The target is a bacterial DUF2442 domain-containing protein.

Target sequence: MREYYDEKIKDIVFVASEIICAKSVEPLENYRLLITFSNCEKKVYDALALLEKPNFAPLKNKAFFNTARVECGTVVWNDELDLCPEDLWEKSKTI

Starting minibinder sequence: SAVNISYRQMQRAAERMSGGKDEFSMKFLVRLGDVTPEAVLRMANKNANRLKREGGYKDFDVSVSLTPRQVDGEDYHILTITMTRKPQ

In silico complex, binder last:
């Protein structure tokens, strides 16, 4: 992540790298998500491994899993359950 | 495109700025695009609260602000997250 010294603020300012983020999501069978990214690419994210994490265990309910939506560039189920946008891009597989 | 500061980016910034201090700030140059300031602040607060729980800053309070900034004739904002250790 780039940084520079800002002369007006007199402090370090971070320049967030442009990240490829989610624009839309469609739930698929077997705990997978079809994600359309900001660069127009479509990739499939496999969420199966997340179900082993205690805070992600509610996603085992497929009706709840299917409520996935995009907010601010990532996939969200509720205020307690969302994904990291970098993980979505890095771990998803191109169709 | 980089309207939202991800948890990973915030975690790296905290590692850079914390230095064992009782107060430190992380400042990000961001462009809002078509996302509202309220949405940016909401997501930044969510990520900062996660940093408290999972990043080892449970004893800190979080403050988040968003201030307009022009850079080379383009409209940016400075997103500031301030971490302040709680009294006691």
């Amino acid at each position: 992540m780039r940084e520079y010294y800002d002369e007006k603020i007199k402090d370090i300012v971070f320049v967030a790298s442009e990240i490829i983020c989610a624009k839309s999501v469609e739930p698929l069978e077997n705990y997978r998500l079809l994600i359309t990214f900001s660069n127009c690419e479509k990739k499939v994210y496999d969420a199966l491994a997340l179900l082993e994490k205690p805070n992600f265990a509610p996603l085992k309910n497929k009706a709840f899993f299917n409520t996935a939506r995009v907010e601010c560039g990532t996939v969200v189920w509720n205020d307690e359950l969302d994904l990291c946008p970098e993980d979505l891009w890095e771990k998803s597989k191109t169709i | 495109s980089a309207v939202n500061i991800s948890y990973r980016q915030m975690q790296r910034a905290a590692e850079r700025m914390s230095g064992g201090k009782d107060e430190f700030s992380m400042k990000f140059l961001v462009r809002l695009g078509d996302v509202t300031p309220e949405a940016v602040l909401r997501m930044a607060n969510k990520n900062a609260n996660r940093l408290k729980r999972e990043g080892g800053y449970k004893d800190f309070d979080v403050s988040v602000s968003l201030t307009p900034r022009q850079v080379d004739g383009e409209d940016y904002h400075i997103l500031t997250i301030t971490m302040t250790r709680k009294p006691q």

All structures here are computed, and every verdict on binding is a prediction drawn from a modeled interface rather than a measurement.

The Asn4→Pro variant is predicted to be a stronger binder than the starting design. In a binder loop, Asn4 hydrogen-bonds to the backbone of target Cys72. Proline instead rests against that residue, and binder Gln9 gains a hydrogen bond to the backbone of target Ser17. The ring may help by stiffening the loop. This variant becomes the incumbent, the design against which new replacements are judged.

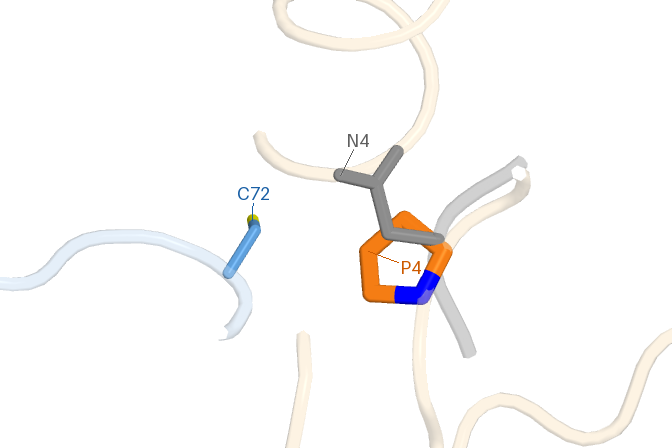
Asn4→Pro beside target Cys72, with the old side chain in gray, the new one in orange and the target in blue. Here and below, any dashes link polar atoms that lie close in one sampled model; only those that persist from model to model count as bonds in the text.

Val35→Glu is neutral for predicted binding. This loop valine only grazes target Cys72, and glutamate finds no lasting partner, so there appears to be little to lose or gain. Valine stays.

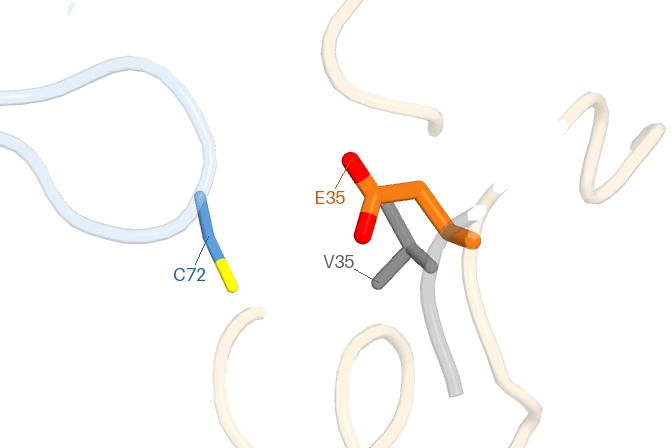
Val35→Glu with target Cys72.

Val3→Ala hurts modeled binding. The loop valine lies against target Ile19 and Cys21, whereas alanine holds no steady contact. The binder shifts, bringing its Val30 and Arg31 to target Ile19 but breaking polar links that include binder Ser6 to target Glu86 and binder Arg8 to target Asp87. Valine's branched side chain probably helps seat the loop, and it is retained.

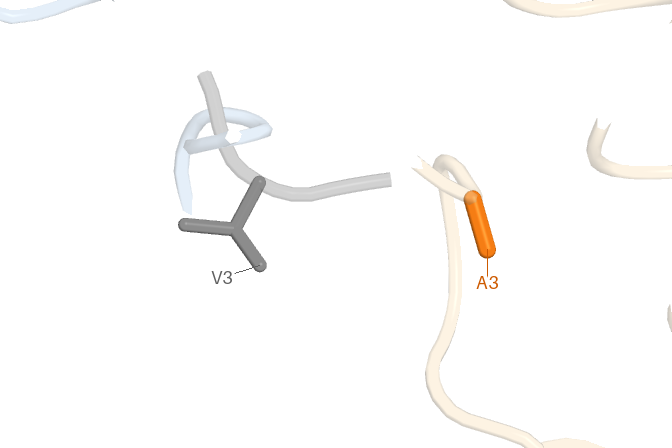
Val3→Ala, with the old binder laid onto the new pose and no target residue near enough to draw.

Lys46→Arg seems, in the model, to help binding greatly. From the binder's second helix, lysine touches target Asp79 and Asp82 but forms a salt bridge only with the latter. Arginine bridges to Glu71, Asp79 and Asp82 and also leans on target Val76. Its broad guanidinium group can donate hydrogen bonds in several directions, which likely suits this cluster of acids. The variant becomes the incumbent.

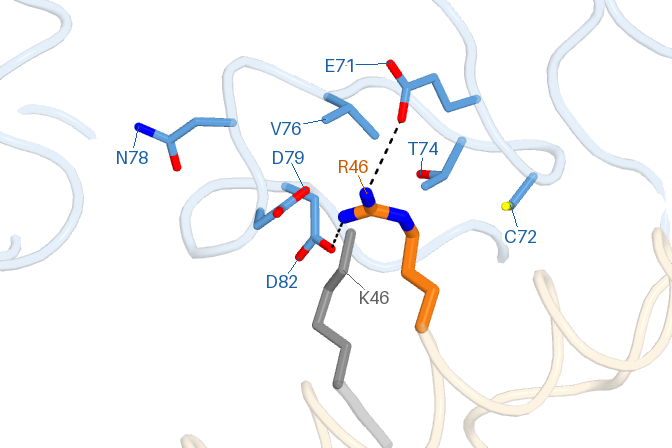
Lys46→Arg among target Glu71, Val76, Asp79, Asp82 and their neighbors.

One would expect the Arg42→Glu variant to bind much more weakly than the incumbent. Either side chain merely brushes target Cys72, so direct contacts explain little. However, binder Arg46, a helical turn away, loses its contact with target Val76. A negative charge may be unwelcome near the target's acids, or may distract Arg46 from them. Arg42 remains.

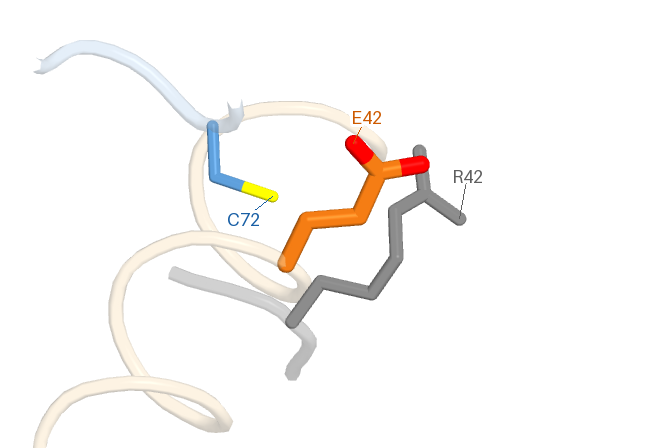
Arg42→Glu with target Cys72.

The Val3→Ala variant, now made with Arg46 present, is predicted to be a far weaker binder than the incumbent. Here valine lies against target Glu18, while alanine only skims Ser17 through Ile20 and Trp89. Valine's partners differ between backgrounds, but in both a methyl group appears too small to replace it. Valine is again kept.

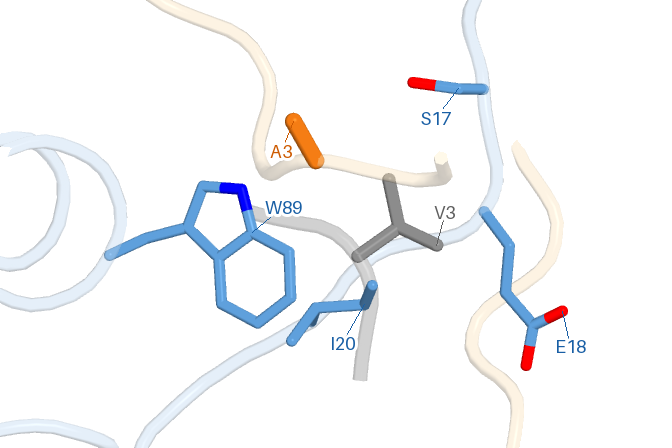
Val3→Ala near target Ser17, Glu18, Ile20 and Trp89, with the old binder laid onto the new pose.

Phe28→Thr is strongly unfavorable for computed binding. In the binder's first strand, both residues contact target Phe14, but with threonine the pose changes and the binder's N-terminus makes new contacts with target Ser17, Glu18 and Ile20. A small polar side chain presumably cannot supply the broad nonpolar face of an aromatic ring. The replacement is dropped.

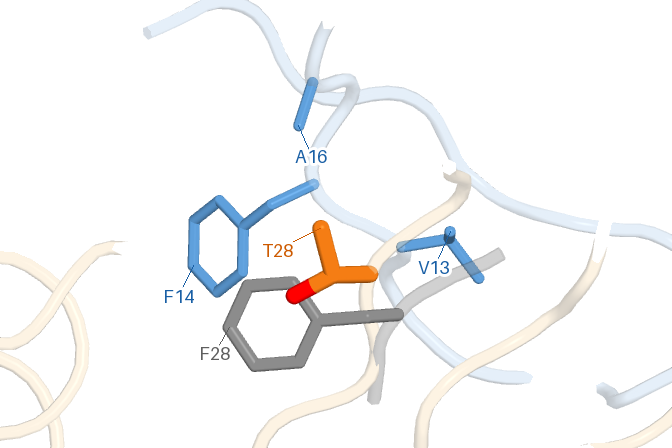
Phe28→Thr with target Val13, Phe14 and Ala16.

Ala13→Glu hurts predicted binding. Alanine, in the binder's first helix, sits against target Phe14. Glutamate keeps that contact, but the binder moves, its Met17 leaves Phe14, and its Arg16 loses a salt bridge to target Glu3. Binder Arg8 gains a bridge to target Glu86, which evidently does not compensate. A larger, charged group probably fits poorly against the ring, and alanine stays.

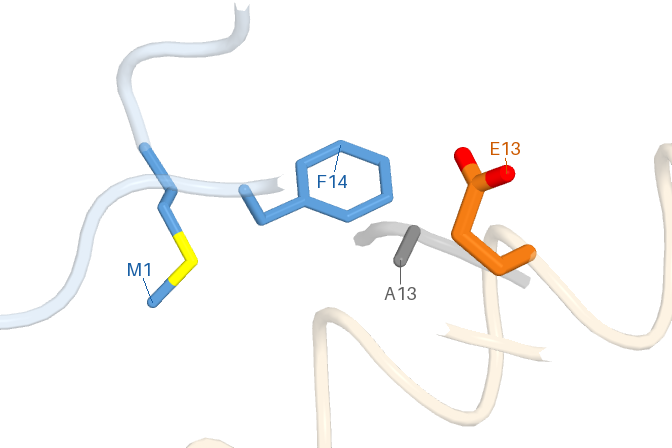
Ala13→Glu with target Met1 and Phe14.

Ala13→Asp appears to hurt modeled binding severely. Aspartate also touches target Phe14, and binder Met17 again loses the ring, while binder Arg46 gives up its bridge to target Glu71. Both acids thus suggest a cost for placing charge on this nonpolar surface. Aspartate may fare worse because it holds its charge nearer the backbone and is poorly suited to helices. The incumbent is unchanged.

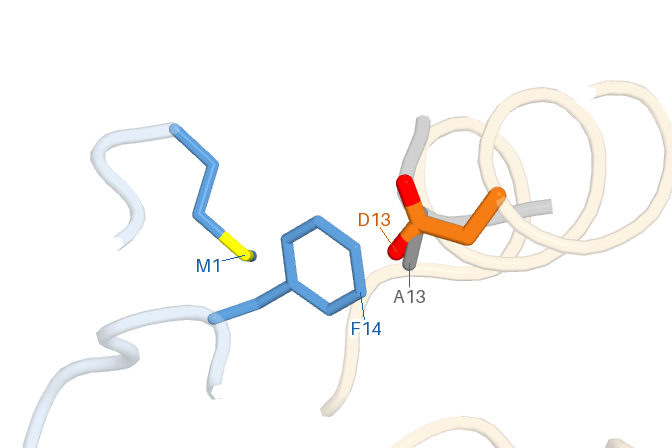
Ala13→Asp with target Met1 and Phe14.

The Arg46→Tyr variant would be expected to bind far less tightly than the incumbent. The salt bridges to target Glu71, Asp79 and Asp82 vanish, and tyrosine settles against target Cys84 and Pro85. In the altered pose, binder Ser6 and Arg8 also lose their polar links to target Glu86 and Asp87. Taken with the lysine result, this suggests that the site rewards positive charge, best presented by arginine, which is retained.

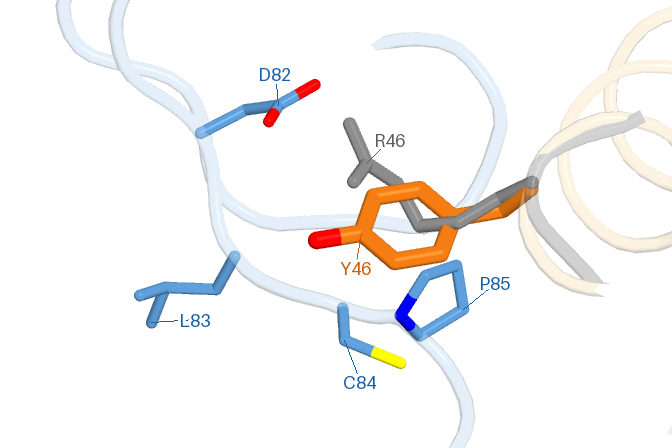
Arg46→Tyr beside target Asp82, Leu83, Cys84 and Pro85, with the old binder laid onto the new pose.

The Leu29→Tyr variant is a much weaker binder than the incumbent, according to the prediction. Leucine, in the first strand, contacts target Tyr4 and makes backbone hydrogen bonds with target Phe14 and Ala16. Tyrosine keeps the Phe14 bond, loses the one to Ala16, and lies against target Ile9, Asp11 and Val13. The binder is displaced, and its first helix loses contacts with target Met1, Glu3 and Phe14. The ring may be too bulky for the original strand pairing, so leucine stays.

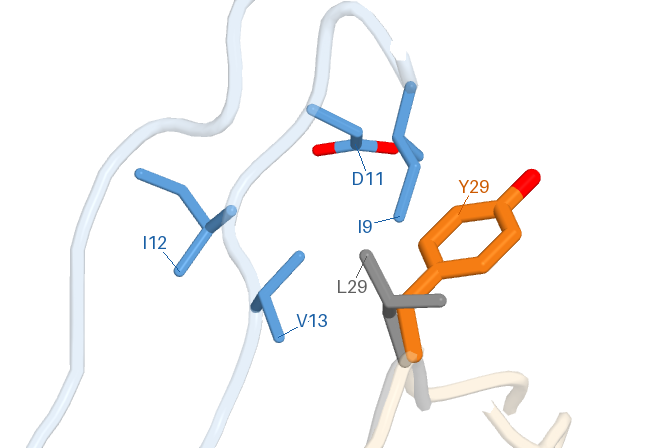
Leu29→Tyr with target Ile9, Asp11, Ile12 and Val13, the old binder laid onto the new pose.

Ser6→Asp is highly unfavorable for predicted binding. The loop serine hydrogen-bonds to target Glu86. Aspartate remains close to that residue but sets one carboxylate against another, probably turning an attraction into a repulsion. Serine is kept.

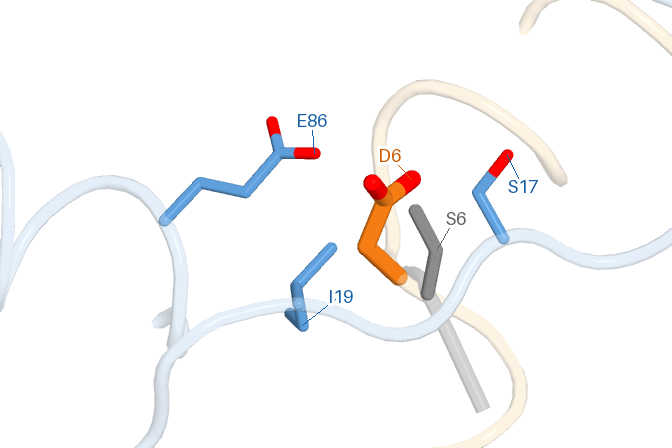
Ser6→Asp with target Ser17, Ile19 and Glu86.

Arg42→Ile neither helps nor hurts computed binding. Arginine's faint contact with target Cys72 gives way to no steady contact at all. Since positive charge is dispensable here, the earlier penalty for glutamate more likely reflects the added acid than the missing arginine. The incumbent stands.

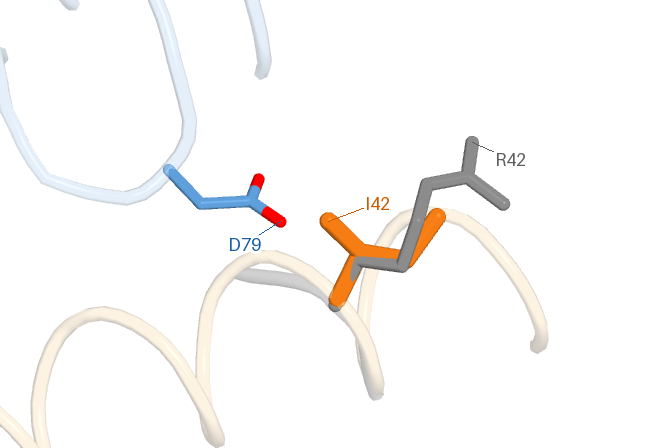
Arg42→Ile near target Asp79, with the old binder laid onto the new pose.

Met17→Asn seems to hurt binding in the model. Methionine reaches from the first helix to lie against target Phe14, which the shorter, polar asparagine hardly meets. Lost nonpolar contact is the likely cost, and methionine remains.

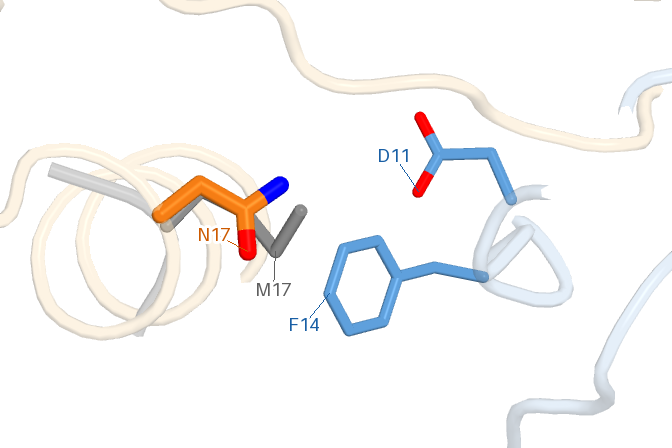
Met17→Asn with target Asp11 and Phe14.

One would expect the Arg16→Leu variant to bind about as tightly as the incumbent. Arginine, also in the first helix, forms a salt bridge with target Glu3 and touches target Phe14. Leucine preserves only the contact with the ring. Either the bridge contributes little or leucine's nonpolar surface makes up for it. The replacement is not carried forward.

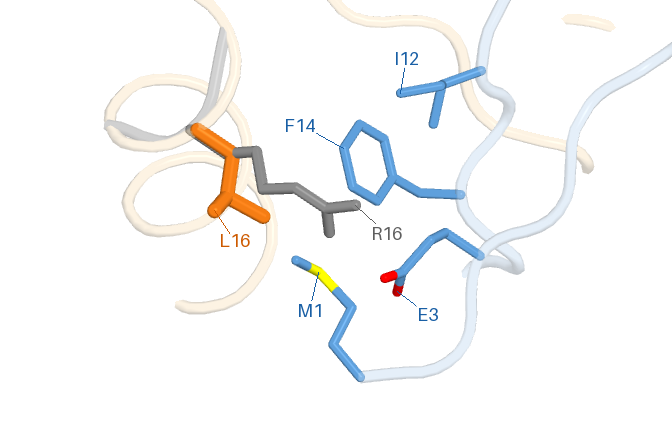
Arg16→Leu with target Met1, Glu3, Ile12 and Phe14.

The Arg50→Thr variant is predicted to be a stronger binder than the incumbent. From the second helix, Arg50 forms a salt bridge with target Asp82, hydrogen-bonds to the backbone of target Leu83 and touches target Cys84. Threonine makes no steady contact, so these changes do not explain the gain. One possibility is that it relieves competition with binder Arg46 for Asp82. This variant becomes the incumbent.

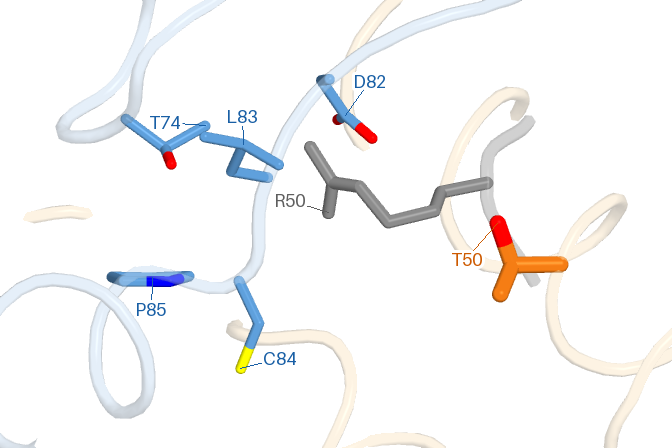
Arg50→Thr with target Thr74, Asp82, Leu83, Cys84 and Pro85.

The best design overall combines Asn4→Pro, Lys46→Arg and Arg50→Thr. Its modeled interface is confident, and it is predicted to bind far better than the starting design.

Final sequence: SAVPISYRQMQRAAERMSGGKDEFSMKFLVRLGDVTPEAVLRMANRNANTLKREGGYKDFDVSVSLTPRQVDGEDYHILTITMTRKPQ

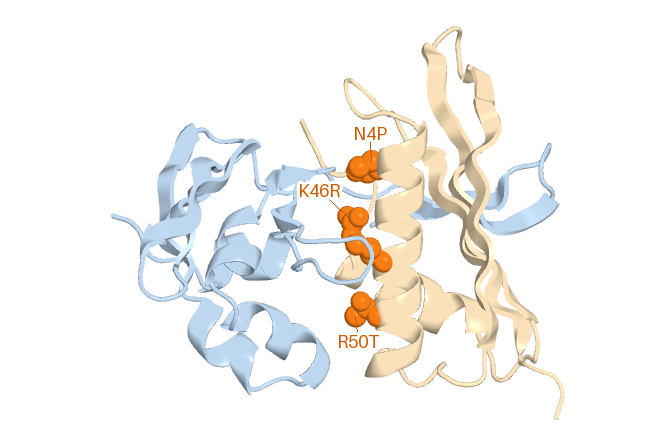
The final complex, with the target in pale blue, the binder in pale orange and the side chains that differ from the start as orange spheres.

The predictions favor a binder that surrounds target Phe14 with nonpolar side chains: small Ala13, long Met17 and aromatic Phe28. Binder position 16 accepts either arginine or leucine. Binder Lys27 and Leu29 pair with the backbone of Phe14, and leucine suits position 29 better than tyrosine does. In the binder's N-terminal loop, valine is favored at position 3 and proline at position 4, against the target surface formed by Ile19, Cys21 and Cys72.

The target's acids call for well-placed partners. The predictions favor binder Arg46 at Glu71, Asp79 and Asp82, and the hydroxyl of binder Ser6 at Glu86. Binder Arg8 pairs with target Asp87 and Glu90 in the final model, though it is never itself replaced. More positive charge is not always preferred, since threonine outperforms arginine at binder position 50. Position 35 tolerates glutamate and position 42 isoleucine. The changes to avoid, on these predictions, are acids at binder positions 6, 13 and 42, smaller side chains at 3, 17 and 28, and tyrosine at 29 or 46.